Designing a minibinder against an Apea-like HEPN domain

An arginine stands out on the target's surface, a positive charge beside a run of hydrophobic side chains. The target is an Apea-like HEPN domain-containing protein from Burkholderiaceae, possibly one domain of it. Every structure here is computed, and each verdict on binding is a prediction drawn from the modeled interface, not a measurement.

Target sequence: MTQEPETLVPDYDDPKEVWAYFGLAFYRANVLERGLVNLAVGLLSKNVEGVTGDDVHSLYETHDSKTFGQVIAIAKRMFVFDDQTANELQRALDDRNHLAHRFFESHDLDLLTKSGKKKMLDELVEIVVRLKAIDRKMDPIWMAAWSHLGVTPEWIEKQAKLYVRSATDTSS

Starting binder, 79 residues: QKKVNFKTMDEEEFREEVKEILKIGGAYRGLTEEELEEIFEKIDIEKAFKKVKGIPNPIKALLFIAEMVLDEIDKVKEQ

Here is the predicted structure of the unmutated complex.
């Protein structure tokens, strides 16, 4: 059983490490953001016929940033859990925007030096740690919301087992 | 549980959906049933229904309802 890396200590001597940690941080930030969108749409539509996953995907594909921003804003207003969680969530959303729009600009010259790359990596580690912490706090909220929509941990585990069996059962 | 279709719903079904969204939004703000009723009475259901019927995308229709409800809730908090 390979464990996820429990210690986030970058290899400061590997020139590719900045890109790997940026990819990890940006991926996790986008997963969080999509989770909020899916949660908001799911709850708003729970009594509404005809809202599908394709409708949610159209928000991403049409680049309708105004509608997407409205979903995020409404999700925050709907899912106020407690002040600490709301603040941590907002910080994580700000991290996502920083990664998307300002991270490399803010480190413009840092890519040229070993100490600059260390500064970038230390910042990315902090971001990943924050994203993992808020992911853990949001996990029961995701589960509760998806449960109302019929997607339970048991259902997810069953689908995963069926997929693995199907993928490995290549001889017949 | 009774589901609503935005393309075929009548105004009464729409009214009930607005009430449900208001209950969800109000619960997180600690509003009482009396406060929720007062807020609901300020919403022009007929006008909102006509606007929603003109929105073909159901997600955008839901966002319209949610924003309208949350805006009315926010007005009470400012008082």

That arginine is the target's R77, which forms salt bridges with the binder's D71 and D74. The binder's helix 4 lies across the target's L44, V71 and I74, helix 1 reaches the target's L44 and M78, and an N-terminal loop pairs with the backbone of the target's N47 and E49. Every swap is in the binder and is made on the working design, the best so far.

Round 1. P58A replaces a helix 4 proline resting on the target's V51, and D74E lengthens an acid paired with the target's R77. Basically, the pair pushes predicted binding upward. A58 only grazes V51, the binder's L62 picks up that contact, and E74 keeps the salt bridge. The longer acid may reach R77 more comfortably, but neither swap is isolated. Both carry forward.

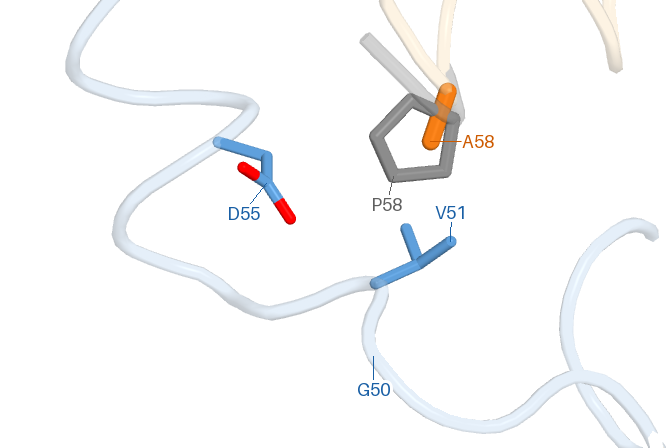
P58A, with the old side chain in gray, the new one in orange, and the target's G50, V51 and D55 in blue. These views use one predicted model apiece and draw its polar contacts as dashes; the text counts only contacts that most of the models share.

Round 2. G25I adds a side chain in helix 1, where glycine has no lasting target contact. The swap improves predicted binding. I25 meets the target's M78, and the binder's Y28 gains the target's L43 and A145, although helix 4 sheds some packing. Isoleucine probably fills a hydrophobic gap and may steady the helix. It stays.

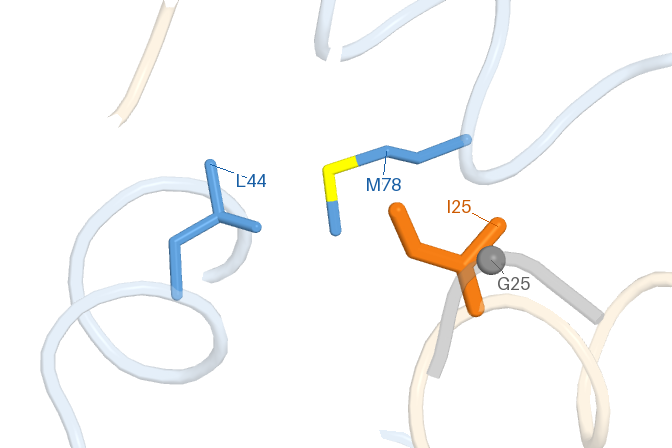
G25I beside the target's L44 and M78.

Round 3. K3G and F6M alter the loop, where K3 lies along the target's N47, V48 and E49, and F6 touches V48. In terms of predicted binding, they leave the binder on par with the working design, which stands. G3 makes only faint contact, while M6 holds V48. The lysine side chain seems dispensable in this pairing.

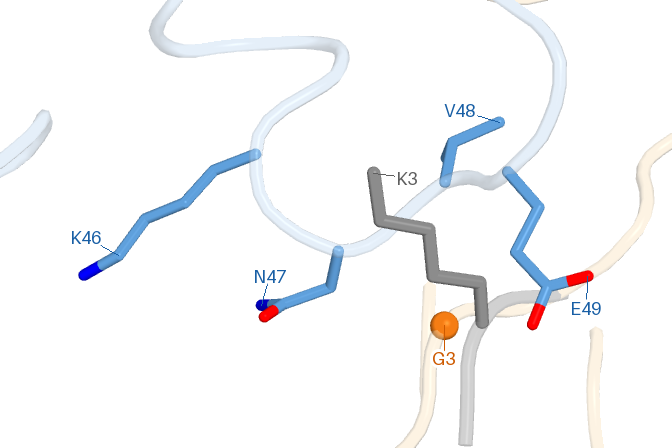
K3G along the target's K46, N47, V48 and E49.

Round 4. R29L removes an arginine hydrogen-bonded to the backbone of the target's R77, and E67R reverses a charge lying against the target's I74. Basically, the pair pushes predicted binding sharply downward and is dropped. No reliable pose emerges, so the cause is open, though a new positive charge near R77 could be repelled.

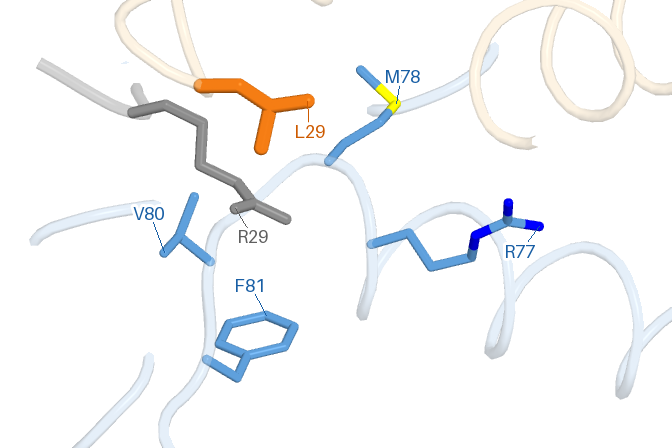
R29L near the target's R77, M78, V80 and F81.

Round 5. F6R changes the ring on the target's V48. Y28E changes a tyrosine nestled among the target's L43, F79, I141, A144, A145 and H148, and hydrogen-bonded to the A145 backbone. The pair greatly weakens predicted binding and is discarded. R6 finds no stable partner, E28 keeps only F79, the binder shifts, and the loop's backbone pairing breaks. Charges probably suit these hydrophobic spots poorly, though their separate costs are unknown.

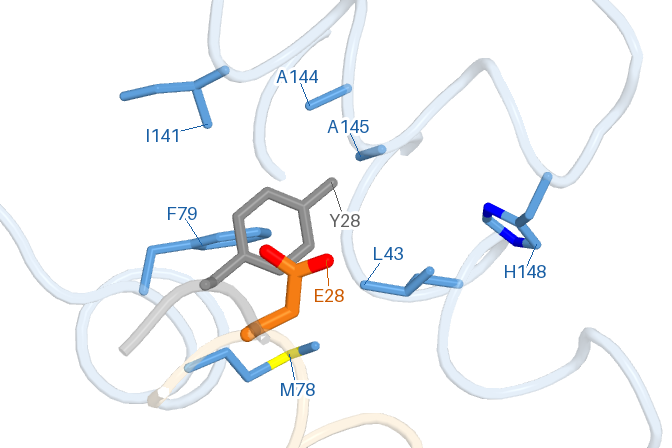
Y28E among the target's L43, M78, F79, I141, A144, A145 and H148.

Round 6. F6W enlarges the ring on the target's V48, and I24M replaces an isoleucine touching the target's L43. In terms of predicted binding, the result is inferior to the working design and is set aside. W6 adds a backbone hydrogen bond to the target's E49, and M24 spreads onto L44 and M78. However, the binder's Y28 loses the target's A144 and its bond to A145, so the additions may unsettle that ring.

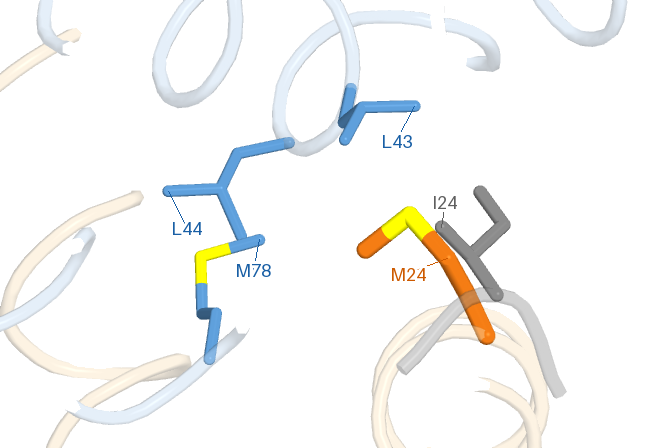
I24M against the target's L43, L44 and M78.

Round 7. R29N shortens the residue bonded to the target's R77 backbone, and K60Y replaces a lysine resting on the target's T67. Basically, these swaps push predicted binding downward and are not kept. N29 trades the bond for contact with the target's V80, while Y60 stays on T67. The lost bond and thinner packing by the binder's Y28, L63 and L70 may outweigh gains at the start of helix 4.

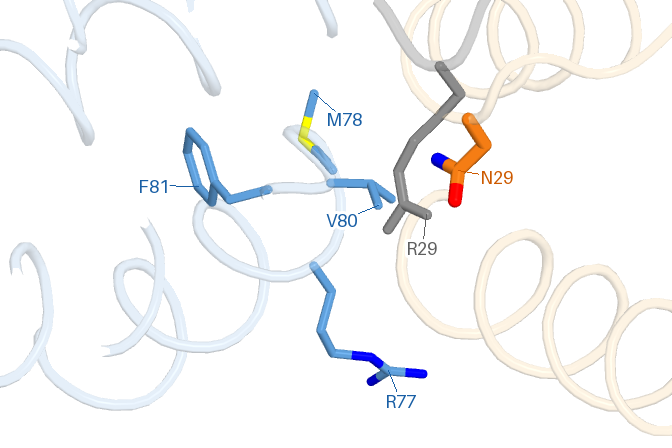
R29N near the target's R77, M78, V80 and F81.

Round 8. L62H and L63I change neighboring leucines, the first on the target's L44 and S45, the second on its Q70, V71 and I74. The pair severely weakens predicted binding and is dropped. The model cannot place the binder with confidence. A polar ring or a branch close to the backbone could each spoil this central packing.

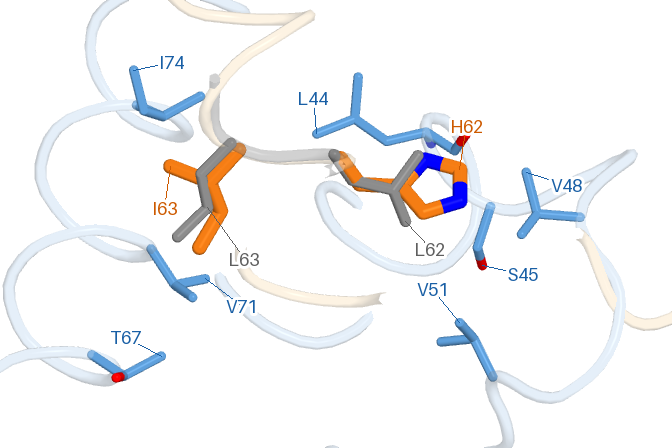
L62H and L63I, overlaid on the earlier design's pose, near the target's L44, S45, V71 and I74.

Round 9. L63M changes the leucine on the target's Q70, V71 and I74, and E67Q neutralizes the acid on I74. In terms of predicted binding, the variant is on par with the working design, which stays. Both new residues keep the old partners. Flexible methionine apparently stands in for leucine, and the negative charge at position 67 seems unnecessary.

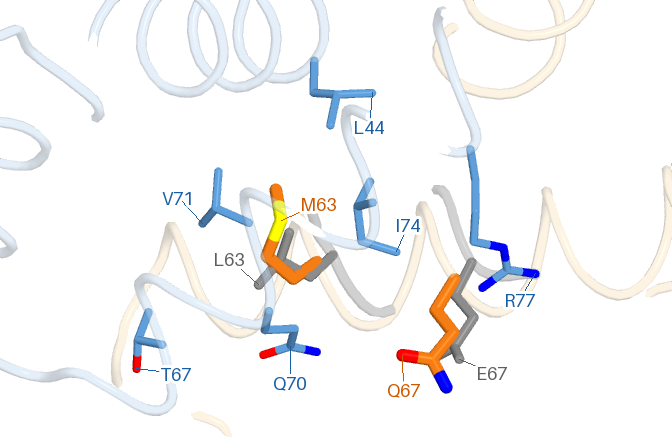
L63M and E67Q facing the target's Q70, V71, I74 and R77.

Round 10. Y28F removes the hydroxyl from the ring that sits in the target's L43 and F79 pocket and bonds to its A145 backbone. Basically, the swap pushes predicted binding upward. F28 keeps all the packing partners and gives up the hydrogen bond. That bond may not have repaid the cost of taking a hydroxyl out of water. F28 joins the working design.

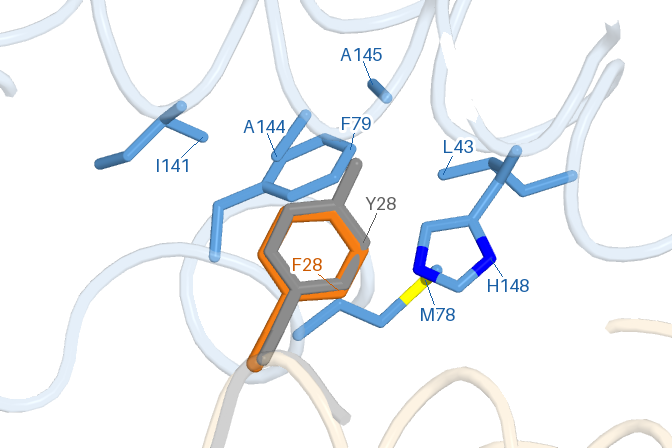
Y28F among the target's L43, M78, F79, I141, A144, A145 and H148.

Round 11. E17H replaces an acid touching the target's V48, and R29N replaces the arginine that bonds to the target's R77 backbone and now also leans on its F81. The pair has no real effect on predicted binding and is not adopted. H17 brushes the target's L44 and V48, and N29 moves to V80. The arginine's hydrogen bond is apparently not essential here.

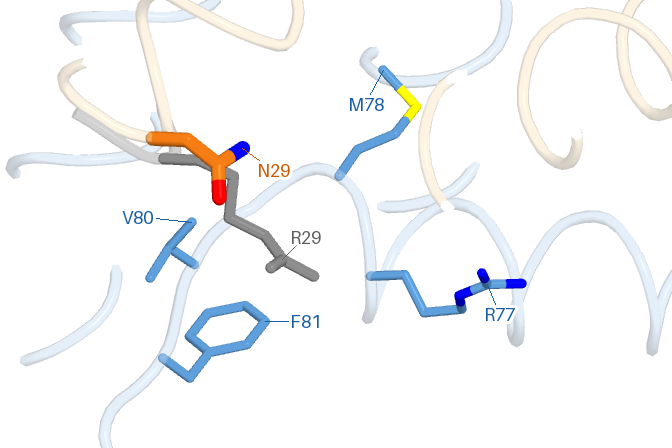
R29N beside the target's R77, M78, V80 and F81.

Round 12. R29N again removes the contacts with the target's R77 and F81, while I59L reshapes a residue lying on the target's D55 and L59. In terms of predicted binding, the result is inferior to the working design and is dropped. N29 touches the target's V80, and the new leucine trades D55 for the target's V41. The binder's K3, I21 and E67 also lose contacts, which may add up to the decline.

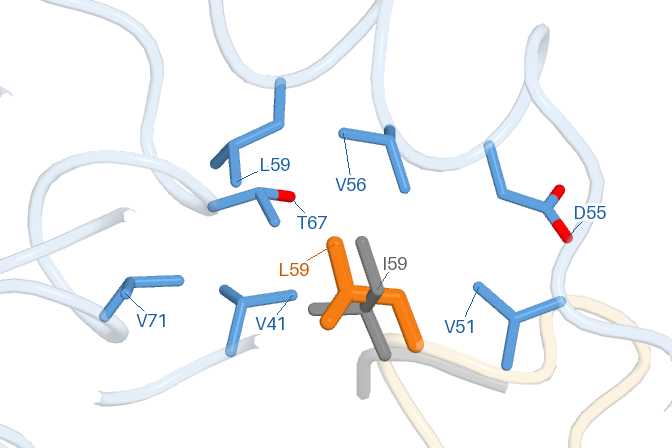
I59L near the target's V41, D55, V56 and L59.

Round 13. K3S trims the lysine along the target's N47 to E49, and L70E puts an acid in place of a leucine on the target's I74, R77 and M78. Basically, the pair pushes predicted binding far downward and is discarded. No dependable pose results. Since position 3 tolerated glycine in round 3, the likelier cause is a charge forced against I74 and M78, even with R77 nearby.

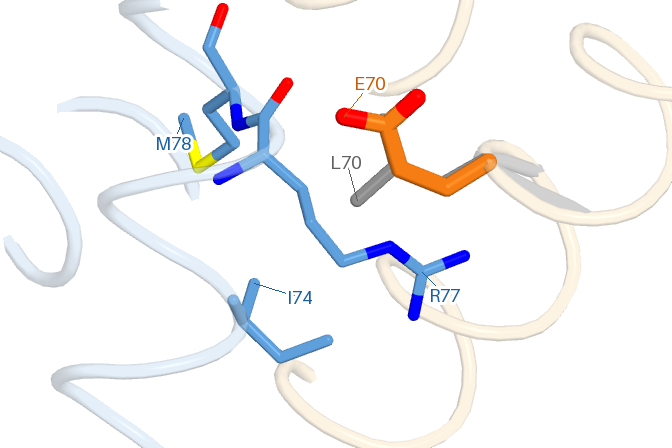
L70E, overlaid on the earlier design's pose, by the target's I74, R77 and M78.

Round 14. I59L alone changes the isoleucine on the target's D55 and L59. It has no appreciable effect on predicted binding, so the working design stands. The leucine again exchanges D55 for the target's V41, apparently an even trade. The decline in round 12 therefore probably comes from R29N or from the combination.

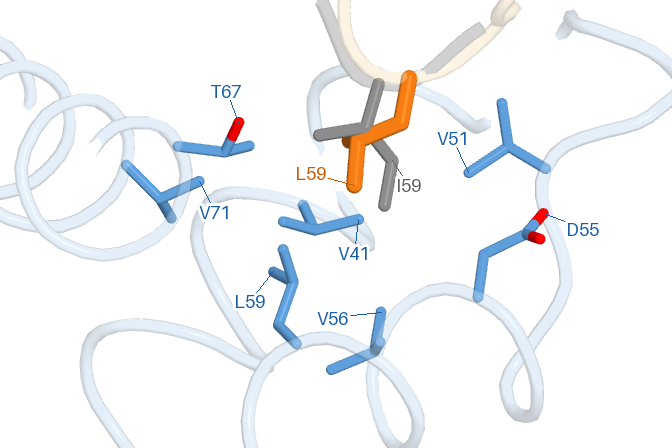
I59L among the target's V41, V51, D55, V56 and L59.

Round 15. L63Y puts an aromatic ring where leucine meets the target's Q70, V71 and I74. In terms of predicted binding, it makes the binder far inferior to the working design and is not kept. Y63 reaches the target's V41 and L44 and hydrogen-bonds to the V41 backbone, while the binder's F28 loses the target's I141. Despite the new contacts, a site that accepts leucine or methionine is probably too tight or too nonpolar for tyrosine.

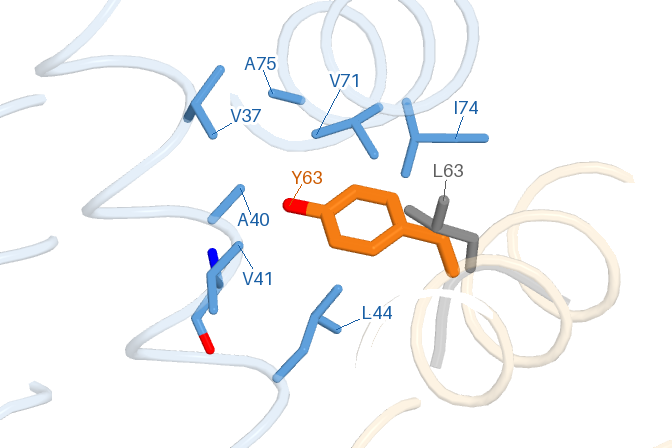
L63Y among the target's V41, L44, V71 and I74.

Round 16. V4I enlarges the residue whose backbone pairs with the target's N47 and E49, and E17H replaces the acid on the target's V48. Basically, predicted binding goes nowhere, and neither swap is adopted. I4 preserves the pairing and adds contact with V48, which H17 only skims. The backbone probably matters more here than the exact side chain.

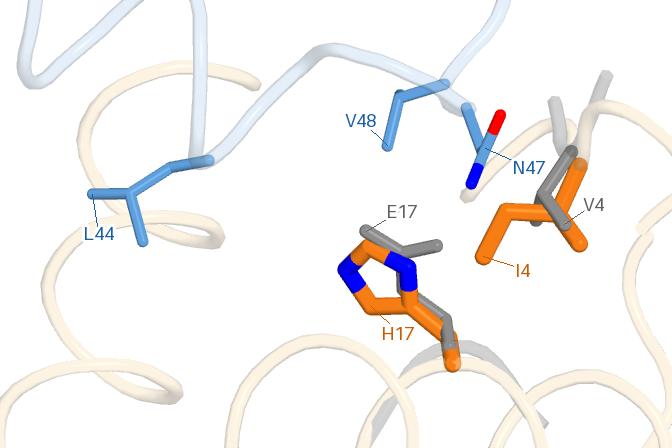
V4I and E17H around the target's L44, N47 and V48.

The best design comes from round 10 and carries G25I, Y28F, P58A and D74E. Its modeled interface is confident, and it is predicted to bind far better than the start.

Final binder: QKKVNFKTMDEEEFREEVKEILKIIGAFRGLTEEELEEIFEKIDIEKAFKKVKGIPNAIKALLFIAEMVLDEIEKVKEQ

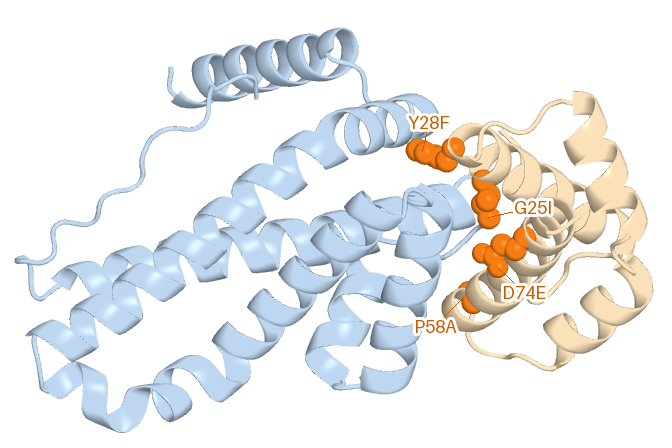
The final complex, with the target in pale blue, the binder in pale orange, and side chains that differ from the start as orange spheres.

The predictions favor a hydrophobic center with polar contacts at its edges. On helix 1, they favor isoleucine at binder position 25 against the target's M78, and phenylalanine at 28 in the pocket formed by the target's L43, F79, I141, A144, A145 and H148. On helix 4, they favor leucines at 62, 63 and 70 over the target's L44, V71, I74 and M78, with methionine apparently acceptable at 63 and either isoleucine or leucine at 59.

At the edges, the favored design keeps acids at binder positions 71 and 74 for the target's R77, backbone pairing from position 4 to the target's N47 and E49, and phenylalanine at 6 on the target's V48. Arginine remains the safer choice at 29. The predictions argue against tyrosine at 63 and, from paired swaps only, against charged or polar residues at 6, 28, 62 and 70 and a positive charge at 67. An extra hydrogen bond counts for little in these models unless the side chain also suits its pocket.